Engineer: The target is a Gnk2-homologous domain-containing protein from Asteraceae: MTRWCYYRWQMVVVAFMFMVFLTTPVTSQPQTNILITACSQANHTNLQNFYANLNSTFQDVRTQLSNNNTYFATAEQTRNSEAVYVMGQCRNYMSTMDCVACFDFADRVIRVCAGANGGRVVLDGCFLSFLSC

The starting design is an antibody Fv: VH: EVQLVESGAEVKKPGSSVKVSCKASGGTFNDYEFSWVRQAPGQGLEWMGGIDLSSGTTNYAQKFQGRVTITADRSTSTVYMELSGLRSEDTAVYYCARTAFPYSLGLYGLWGRGTLVTVSS VL: QSVLTQPPSASGTPGQRVTISCSGSSSKGLSSFVYWYQQLPGTAPKLLIYRDNKRPSGVPDRFSGSKSGTSASLAISGLRSEDEADYYCATVDLSLLALVFGGGTKLTVL

Computed backbone of the complex, before any changes:
Amino acid sequence: MTRWCYYRWQMVVVAFMFMVFLTTPVTSQPQTNILITACSQANHTNLQNFYANLNSTFQDVRTQLSNNNTYFATAEQTRNSEAVYVMGQCRNYMSTMDCVACFDFADRVIRVCAGANGGRVVLDGCFLSFLSC
Amino acid sequence: EVQLVESGAEVKKPGSSVKVSCKASGGTFNDYEFSWVRQAPGQGLEWMGGIDLSSGTTNYAQKFQGRVTITADRSTSTVYMELSGLRSEDTAVYYCARTAFPYSLGLYGLWGRGTLVTVSS
Amino acid sequence: QSVLTQPPSASGTPGQRVTISCSGSSSKGLSSFVYWYQQLPGTAPKLLIYRDNKRPSGVPDRFSGSKSGTSASLAISGLRSEDEADYYCATVDLSLLALVFGGGTKLTVL
Repeated sequence: MTRWCYYRWQMVVVAFMFMVFLTTPVTSQPQTNILITACSQANHTNLQNFYANLNSTFQDVRTQLSNNNTYFATAEQTRNSEAVYVMGQCRNYMSTMDCVACFDFADRVIRVCAGANGGRVVLDGCFLSFLSC
Repeated sequence: EVQLVESGAEVKKPGSSVKVSCKASGGTFNDYEFSWVRQAPGQGLEWMGGIDLSSGTTNYAQKFQGRVTITADRSTSTVYMELSGLRSEDTAVYYCARTAFPYSLGLYGLWGRGTLVTVSS
Repeated sequence: QSVLTQPPSASGTPGQRVTISCSGSSSKGLSSFVYWYQQLPGTAPKLLIYRDNKRPSGVPDRFSGSKSGTSASLAISGLRSEDEADYYCATVDLSLLALVFGGGTKLTVL
């Protein structure tokens, strides 16, 4: 179950995100207009371990995107059977500073998915998603 | 047992300021969002603003922008709300609330019992 | 800014099912999640429903939430006298990152 959830999530999310970013126009910097906000219907059952893993994976993705020439990042944390998988992506013409600013806004917006075991936010400049299984 | 303990009731004159405190006891403070919500007698709930302690970012309702200041002291696990330029319409119960989950927005699962602030001449 | 409209009052008799509506007044009405709070007389609000239809631990399953388009509903089945309270819907205006409450509905149990 968990391995199938992980592989399906990675394949579908990666393909979908490339399609969306290739077709959306440039609008503003850091381009934080909200295009999609979606949360899974299922809830997570162990919230403290889940949020610790989510925090560490979000920080990992942010750190990767803070490097020059890095516009796509993934992270995972599987401690305590509370697997969390995170993906972040910025448009490849953005400065590092604008990419991180877009990510930080997406991070704030995705928090409306409180309690859900997955979520995604698509802004016109960047994308953030998480899944726990 | 997590509780939000607010400061006691206050009586203030028009034109003055009030600062209400909210101490979080028995729980994690630093990764939560705290908000202030007021309720005038016989009226509904009104969100005033909040502070996200994971980032330190504040946000205020437009109605209170310029009059409200929300701060936190991490060493005492206490959130403060200061409202200036008090008018009789500011007579209300002032609630502090914390999000139910860390790293959350908008879901307030823990509430203080409220602080009555009375503004009269 | 978003505005949430609720009926000012509702009523029912014990055992009945009662619904309380909440609607957005703009094109951005209920595009975000809806929360419901119960406020018993003289007490602080209590979270009843989050993310449209989820119940926190300890909330009986006779309380349910739903959302369709720009409108949301709280349903209370098997109505009891202790359900007499004020009920508020709320949402987050994502463009402002601000919480917005409806005006509240006073539920009377006859």

How does it sit?

Analyst: Nothing here is measured; structures and binding effects are all predictions. Numbering runs sequentially along each chain. In heavy CDR3, F101 nestles against target L47, Y51, A114 and G115, while heavy L105 makes a backbone hydrogen bond with target R111. Heavy E33 and D52 form salt bridges with target R108. Light F33 rests on target C39 and V112, and light Y50 and R51 hydrogen-bond to target N43.

Engineer: If we swap F to Y at heavy position 101, should we expect improvement?

Analyst: No, expect no meaningful change. Either ring lies against target L47, Y51, A114 and G115, so the hydroxyl seems to add little.

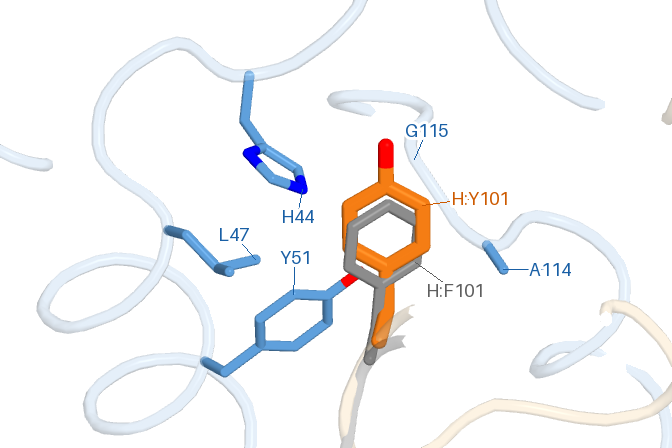
Heavy F to Y at position 101 near target L47, Y51 and A114, with the old side chain gray, the new orange and target residues blue. Dashes in these pictures mark polar contacts in a single prediction; the discussion ignores those that don't recur across predictions.

Engineer: Would P to M at heavy position 102 help or hurt?

Analyst: Neither, really, as modelled. Methionine meets target Y51 as proline does, and heavy S104 picks up target A114 without evident benefit. The start remains the running best.

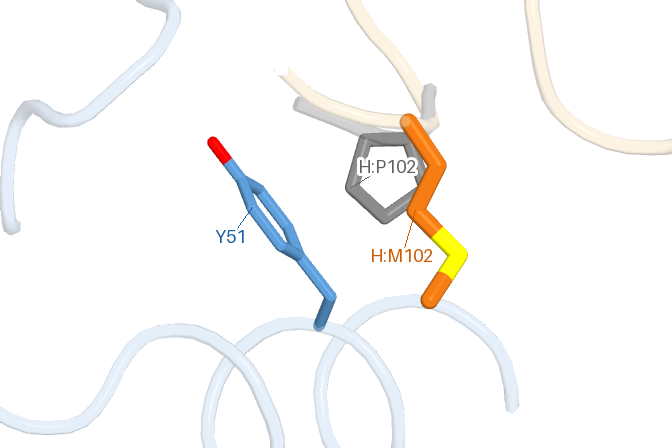
Heavy P to M at position 102, beside target Y51.

Engineer: Take heavy F to Y at position 101 and P to S at 102, with light F to M at 33. Does that outperform the running best?

Analyst: No, they are predicted to perform alike, so nothing carries forward. Heavy Y101 loses target G115, heavy S102 only grazes target Y51, and light M33 preserves the nonpolar contact with target C39 and V112.

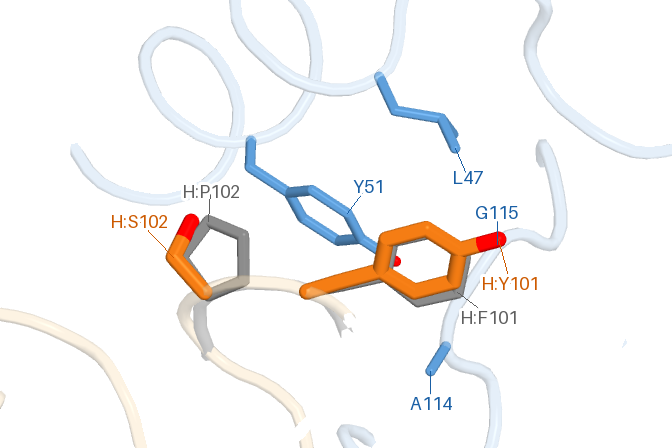
Heavy F to Y at position 101 and P to S at 102, near target L47 and Y51.

Engineer: Does F to N at light position 33 give a stronger or weaker binder?

Analyst: Stronger, by prediction, and it becomes the running best. The ring against target C39 and V112 gives way to an amide that hydrogen-bonds to that valine's backbone. Heavy F101 now reaches target H44, heavy P102 reaches target L47, and heavy Y103 gains a backbone hydrogen bond with target R111. The smaller polar residue may let heavy CDR3 settle better, outweighing the lost salt bridges to target R108.

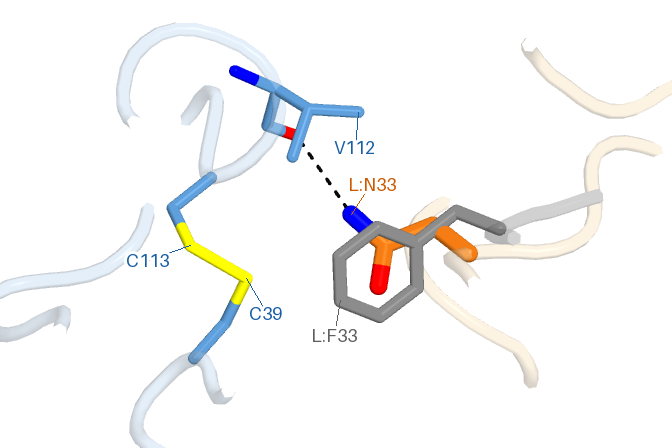
Light F to N at position 33, near target C39, V112 and C113.

Engineer: Should we expect improvement from heavy L to I at position 105, with light S to N at 32 and Y to V at 50?

Analyst: No, expect a decline. Heavy I105 keeps leucine's contacts and light N32 bonds to the backbone of target T37, but light V50 cannot replace tyrosine's hydrogen bond to target N43. Heavy CDR3 also loses target H44, L47 and the bond from heavy S104 to target Y51. No swap can be blamed alone.

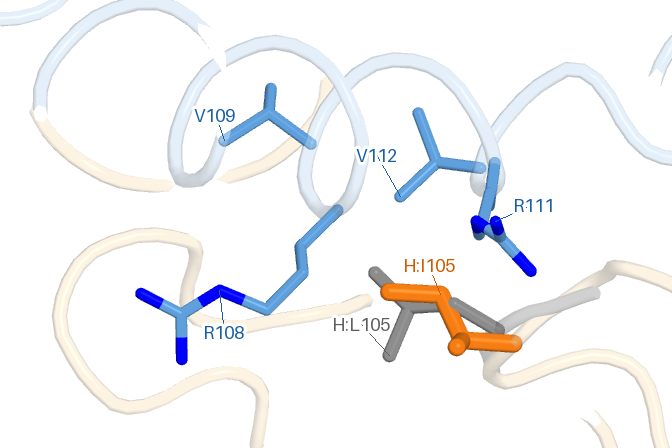
Heavy L to I at position 105, near target R111 and V112.

Engineer: Would heavy F to Y at position 101, Y to D at 103 and L to E at 105 help or hurt?

Analyst: Hurt badly, the model predicts. It cannot place this antibody reliably, so the new contacts are unknown. In the running best, heavy Y103 covers target Y51 and N55, and heavy L105 lies along target R111 and V112. Burying acids there may be costly, even beside arginine.

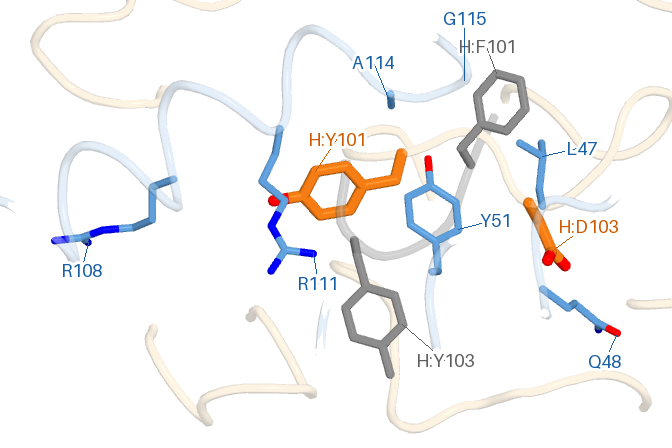
Heavy F to Y at position 101 and Y to D at 103, with target Y51 and R111.

Engineer: Does heavy P to V at position 102 and Y to F at 103, with light S to T at 31, outperform the running best?

Analyst: No, it is predicted to underperform. Heavy F103 reaches a hydrophobic patch at target L54, F58 and I110, but drops the backbone hydrogen bond with target R111. Heavy V102 gains a backbone bond with target Y51 but loses target L47, while light 31 still just brushes target T37. The target H44 contact and heavy S104's bond also go, suggesting the loop shifts unfavorably.

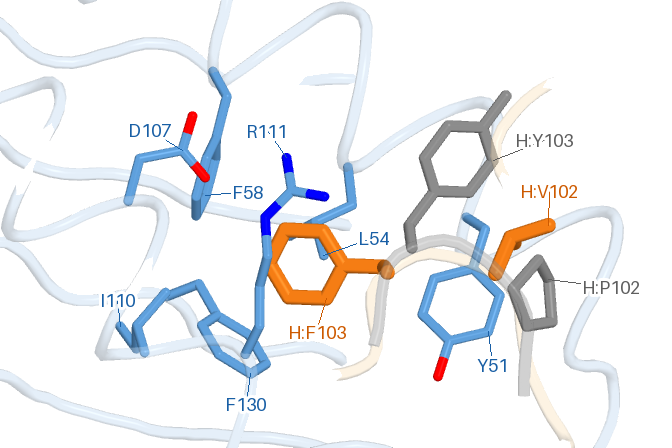
Heavy Y to F at position 103 and P to V at 102, near target Y51, L54 and F58.

Engineer: With light S to D at position 32, Y to R at 50 and V to Y at 92, is the binder stronger or weaker?

Analyst: Far weaker, as computed. Light R50 still bonds to target N43 and light D32 skims target T37, but light Y92 loses valine's contact with target V112. Heavy CDR3 again lets go of target H44 and L47. Milder declines share that loss, so the contacts don't fully explain the size.

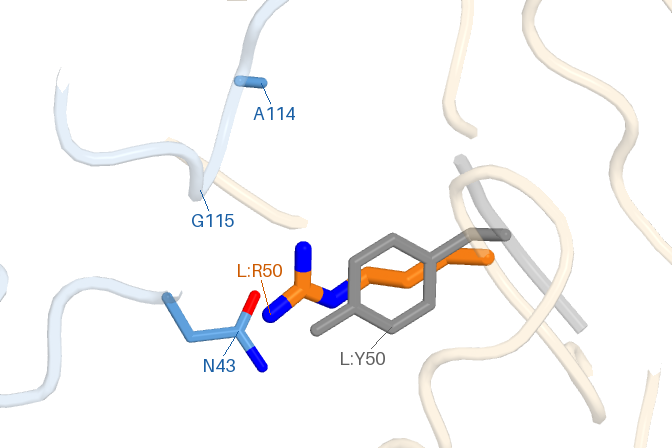
Light Y to R at position 50, near target N43, A114 and G115.

Engineer: If we introduce heavy A to S at position 100, F to Y at 101 and G to L at 106, should the binder improve?

Analyst: Yes, improvement is expected, and all three join light N33 in the running best. Heavy 100 still has no lasting target contact, heavy Y101 keeps the same partners, and heavy L106 grazes target V112, unlike glycine. Heavy L105 trades target V112 for R108. Replacing glycine might stiffen the loop, but this step doesn't isolate any swap.

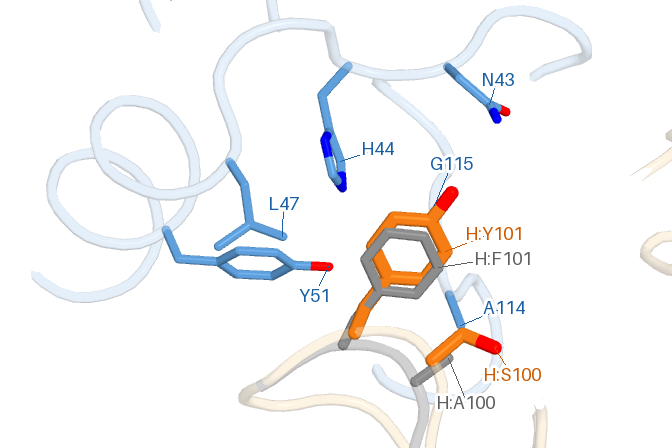
Heavy F to Y at position 101 and A to S at 100, near target H44, L47 and Y51.

Engineer: Would heavy Y to P at position 101, S to Y at 104 and L to P at 107 help or hurt?

Analyst: Hurt greatly, by prediction, with no trustworthy placement on the target. The swaps remove heavy Y101's ring, heavy S104's hydrogen bond to target Y51 and heavy L107's fit against target A114. The prolines may also distort the loop.

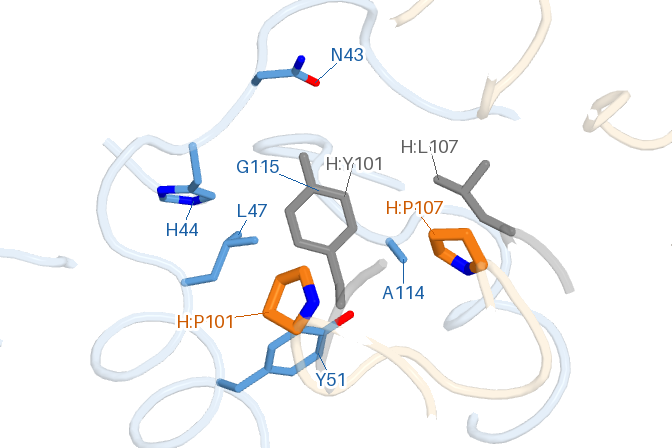
Heavy Y to P at position 101 and L to P at 107, with target Y51 and A114.

Engineer: Does heavy D to Y at position 52, Y to F at 101 and Y to V at 103 outperform the running best?

Analyst: No, its modelled binding falls far short. Heavy 52 stays marginal, heavy F101 loses target L47, and heavy V103 loses target N55 and the backbone bond with target R111. Heavy S104's bond disappears too. Since either ring serves at heavy 101 earlier, the short valine is a plausible, unproven cause.

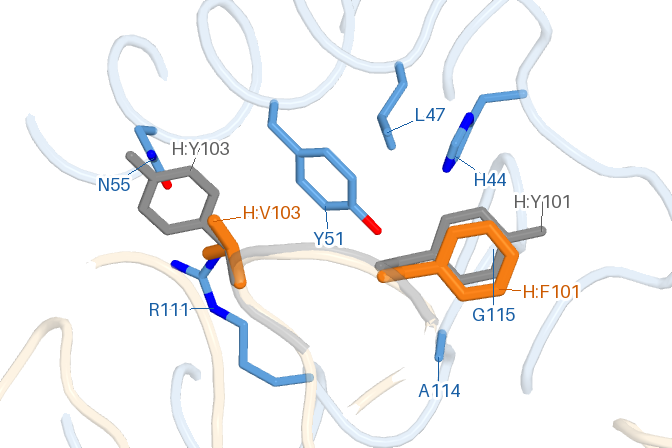
Heavy Y to F at position 101 and Y to V at 103, near target L47, N55 and R111.

Engineer: Is the variant with S to D at heavy position 104 stronger or weaker?

Analyst: Weaker, in the prediction. Aspartate keeps the hydrogen bond to target Y51 and the contact with target A114, while light K54 no longer leans on target Q41. That explains little; partly burying a charge may be the cost.

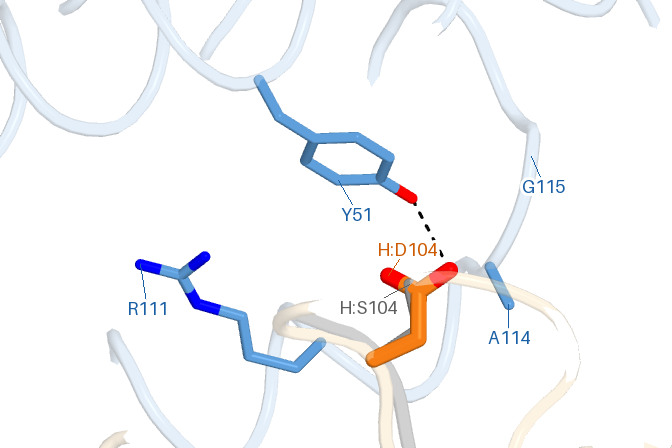
Heavy S to D at position 104, near target Y51 and A114.

Engineer: Should we expect improvement from heavy L to I at position 107, with light N to F at 33 and N to D at 53?

Analyst: No, expect a decline. Heavy I107 still meets target A114, and neither residue at light 53 holds a target contact. Light F33 exchanges the backbone bond for ring contact with target C39 and V112, while heavy CDR3 loses target H44 and L47.

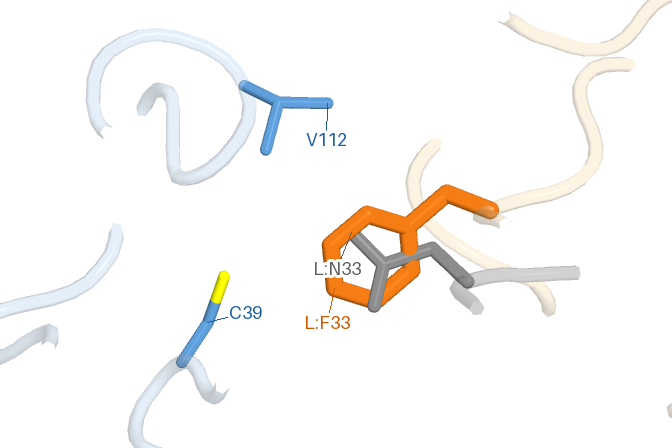
Light N to F at position 33, near target C39 and V112.

Engineer: Would N to F at light position 33 alone help or hurt?

Analyst: Hurt, as modelled. The bond to target V112 goes, along with heavy CDR3's contacts with target H44 and L47, although heavy E33 regains its salt bridge to target R108. This mirrors the fourth step and supports asparagine here.

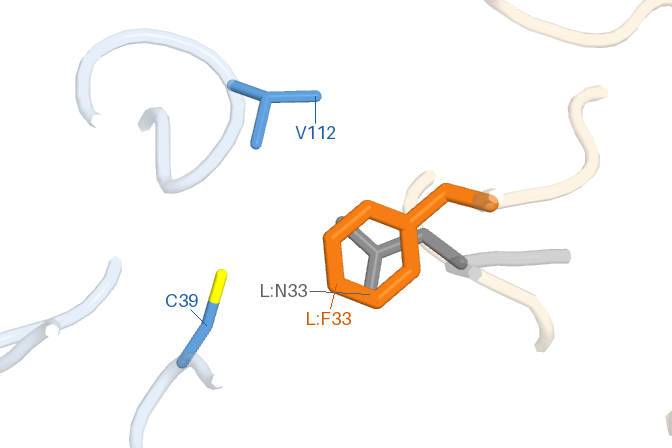
The lone swap of light N to F at position 33, beside target C39 and V112.

Engineer: Which design is best overall?

Analyst: The one from the ninth step: VH: EVQLVESGAEVKKPGSSVKVSCKASGGTFNDYEFSWVRQAPGQGLEWMGGIDLSSGTTNYAQKFQGRVTITADRSTSTVYMELSGLRSEDTAVYYCARTSYPYSLLLYGLWGRGTLVTVSS VL: QSVLTQPPSASGTPGQRVTISCSGSSSKGLSSNVYWYQQLPGTAPKLLIYRDNKRPSGVPDRFSGSKSGTSASLAISGLRSEDEADYYCATVDLSLLALVFGGGTKLTVL

It carries light N33 and heavy S100, Y101 and L106. Its predicted binding is far better than the start's, with a confidently modelled interface.

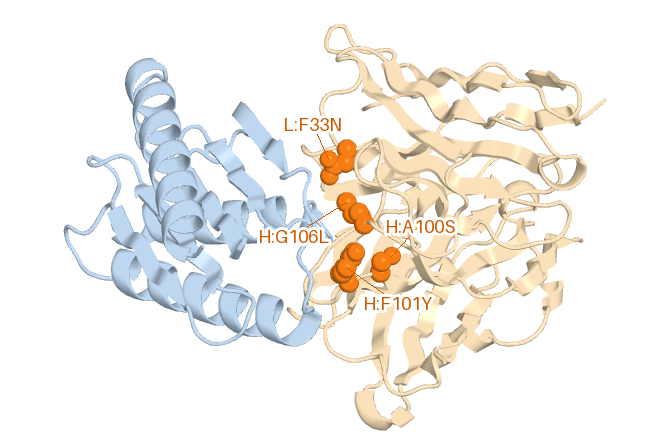
The final complex, with the target pale blue, the binder pale orange and changed side chains as orange spheres.

Engineer: What does this target want from a binder?

Analyst: The predictions favor a heavy CDR3 spread across target H44, L47, Y51, R111 and A114. On the heavy chain, that means an aromatic ring at 101, tyrosine at 103, small neutral serine at 104 and leucines at 105 and 107, with S100, Y101 and L106 supported as a set. On the light chain, they favor asparagine at 33 bonding to the target backbone, with Y50 and R51 holding target N43.

They disfavor phenylalanine at light 33 and aspartate at heavy 104. From combined swaps only, they also warn against acids at heavy 103 and 105, and prolines at heavy 101 and 107. Salt bridges to target R108 appear dispensable.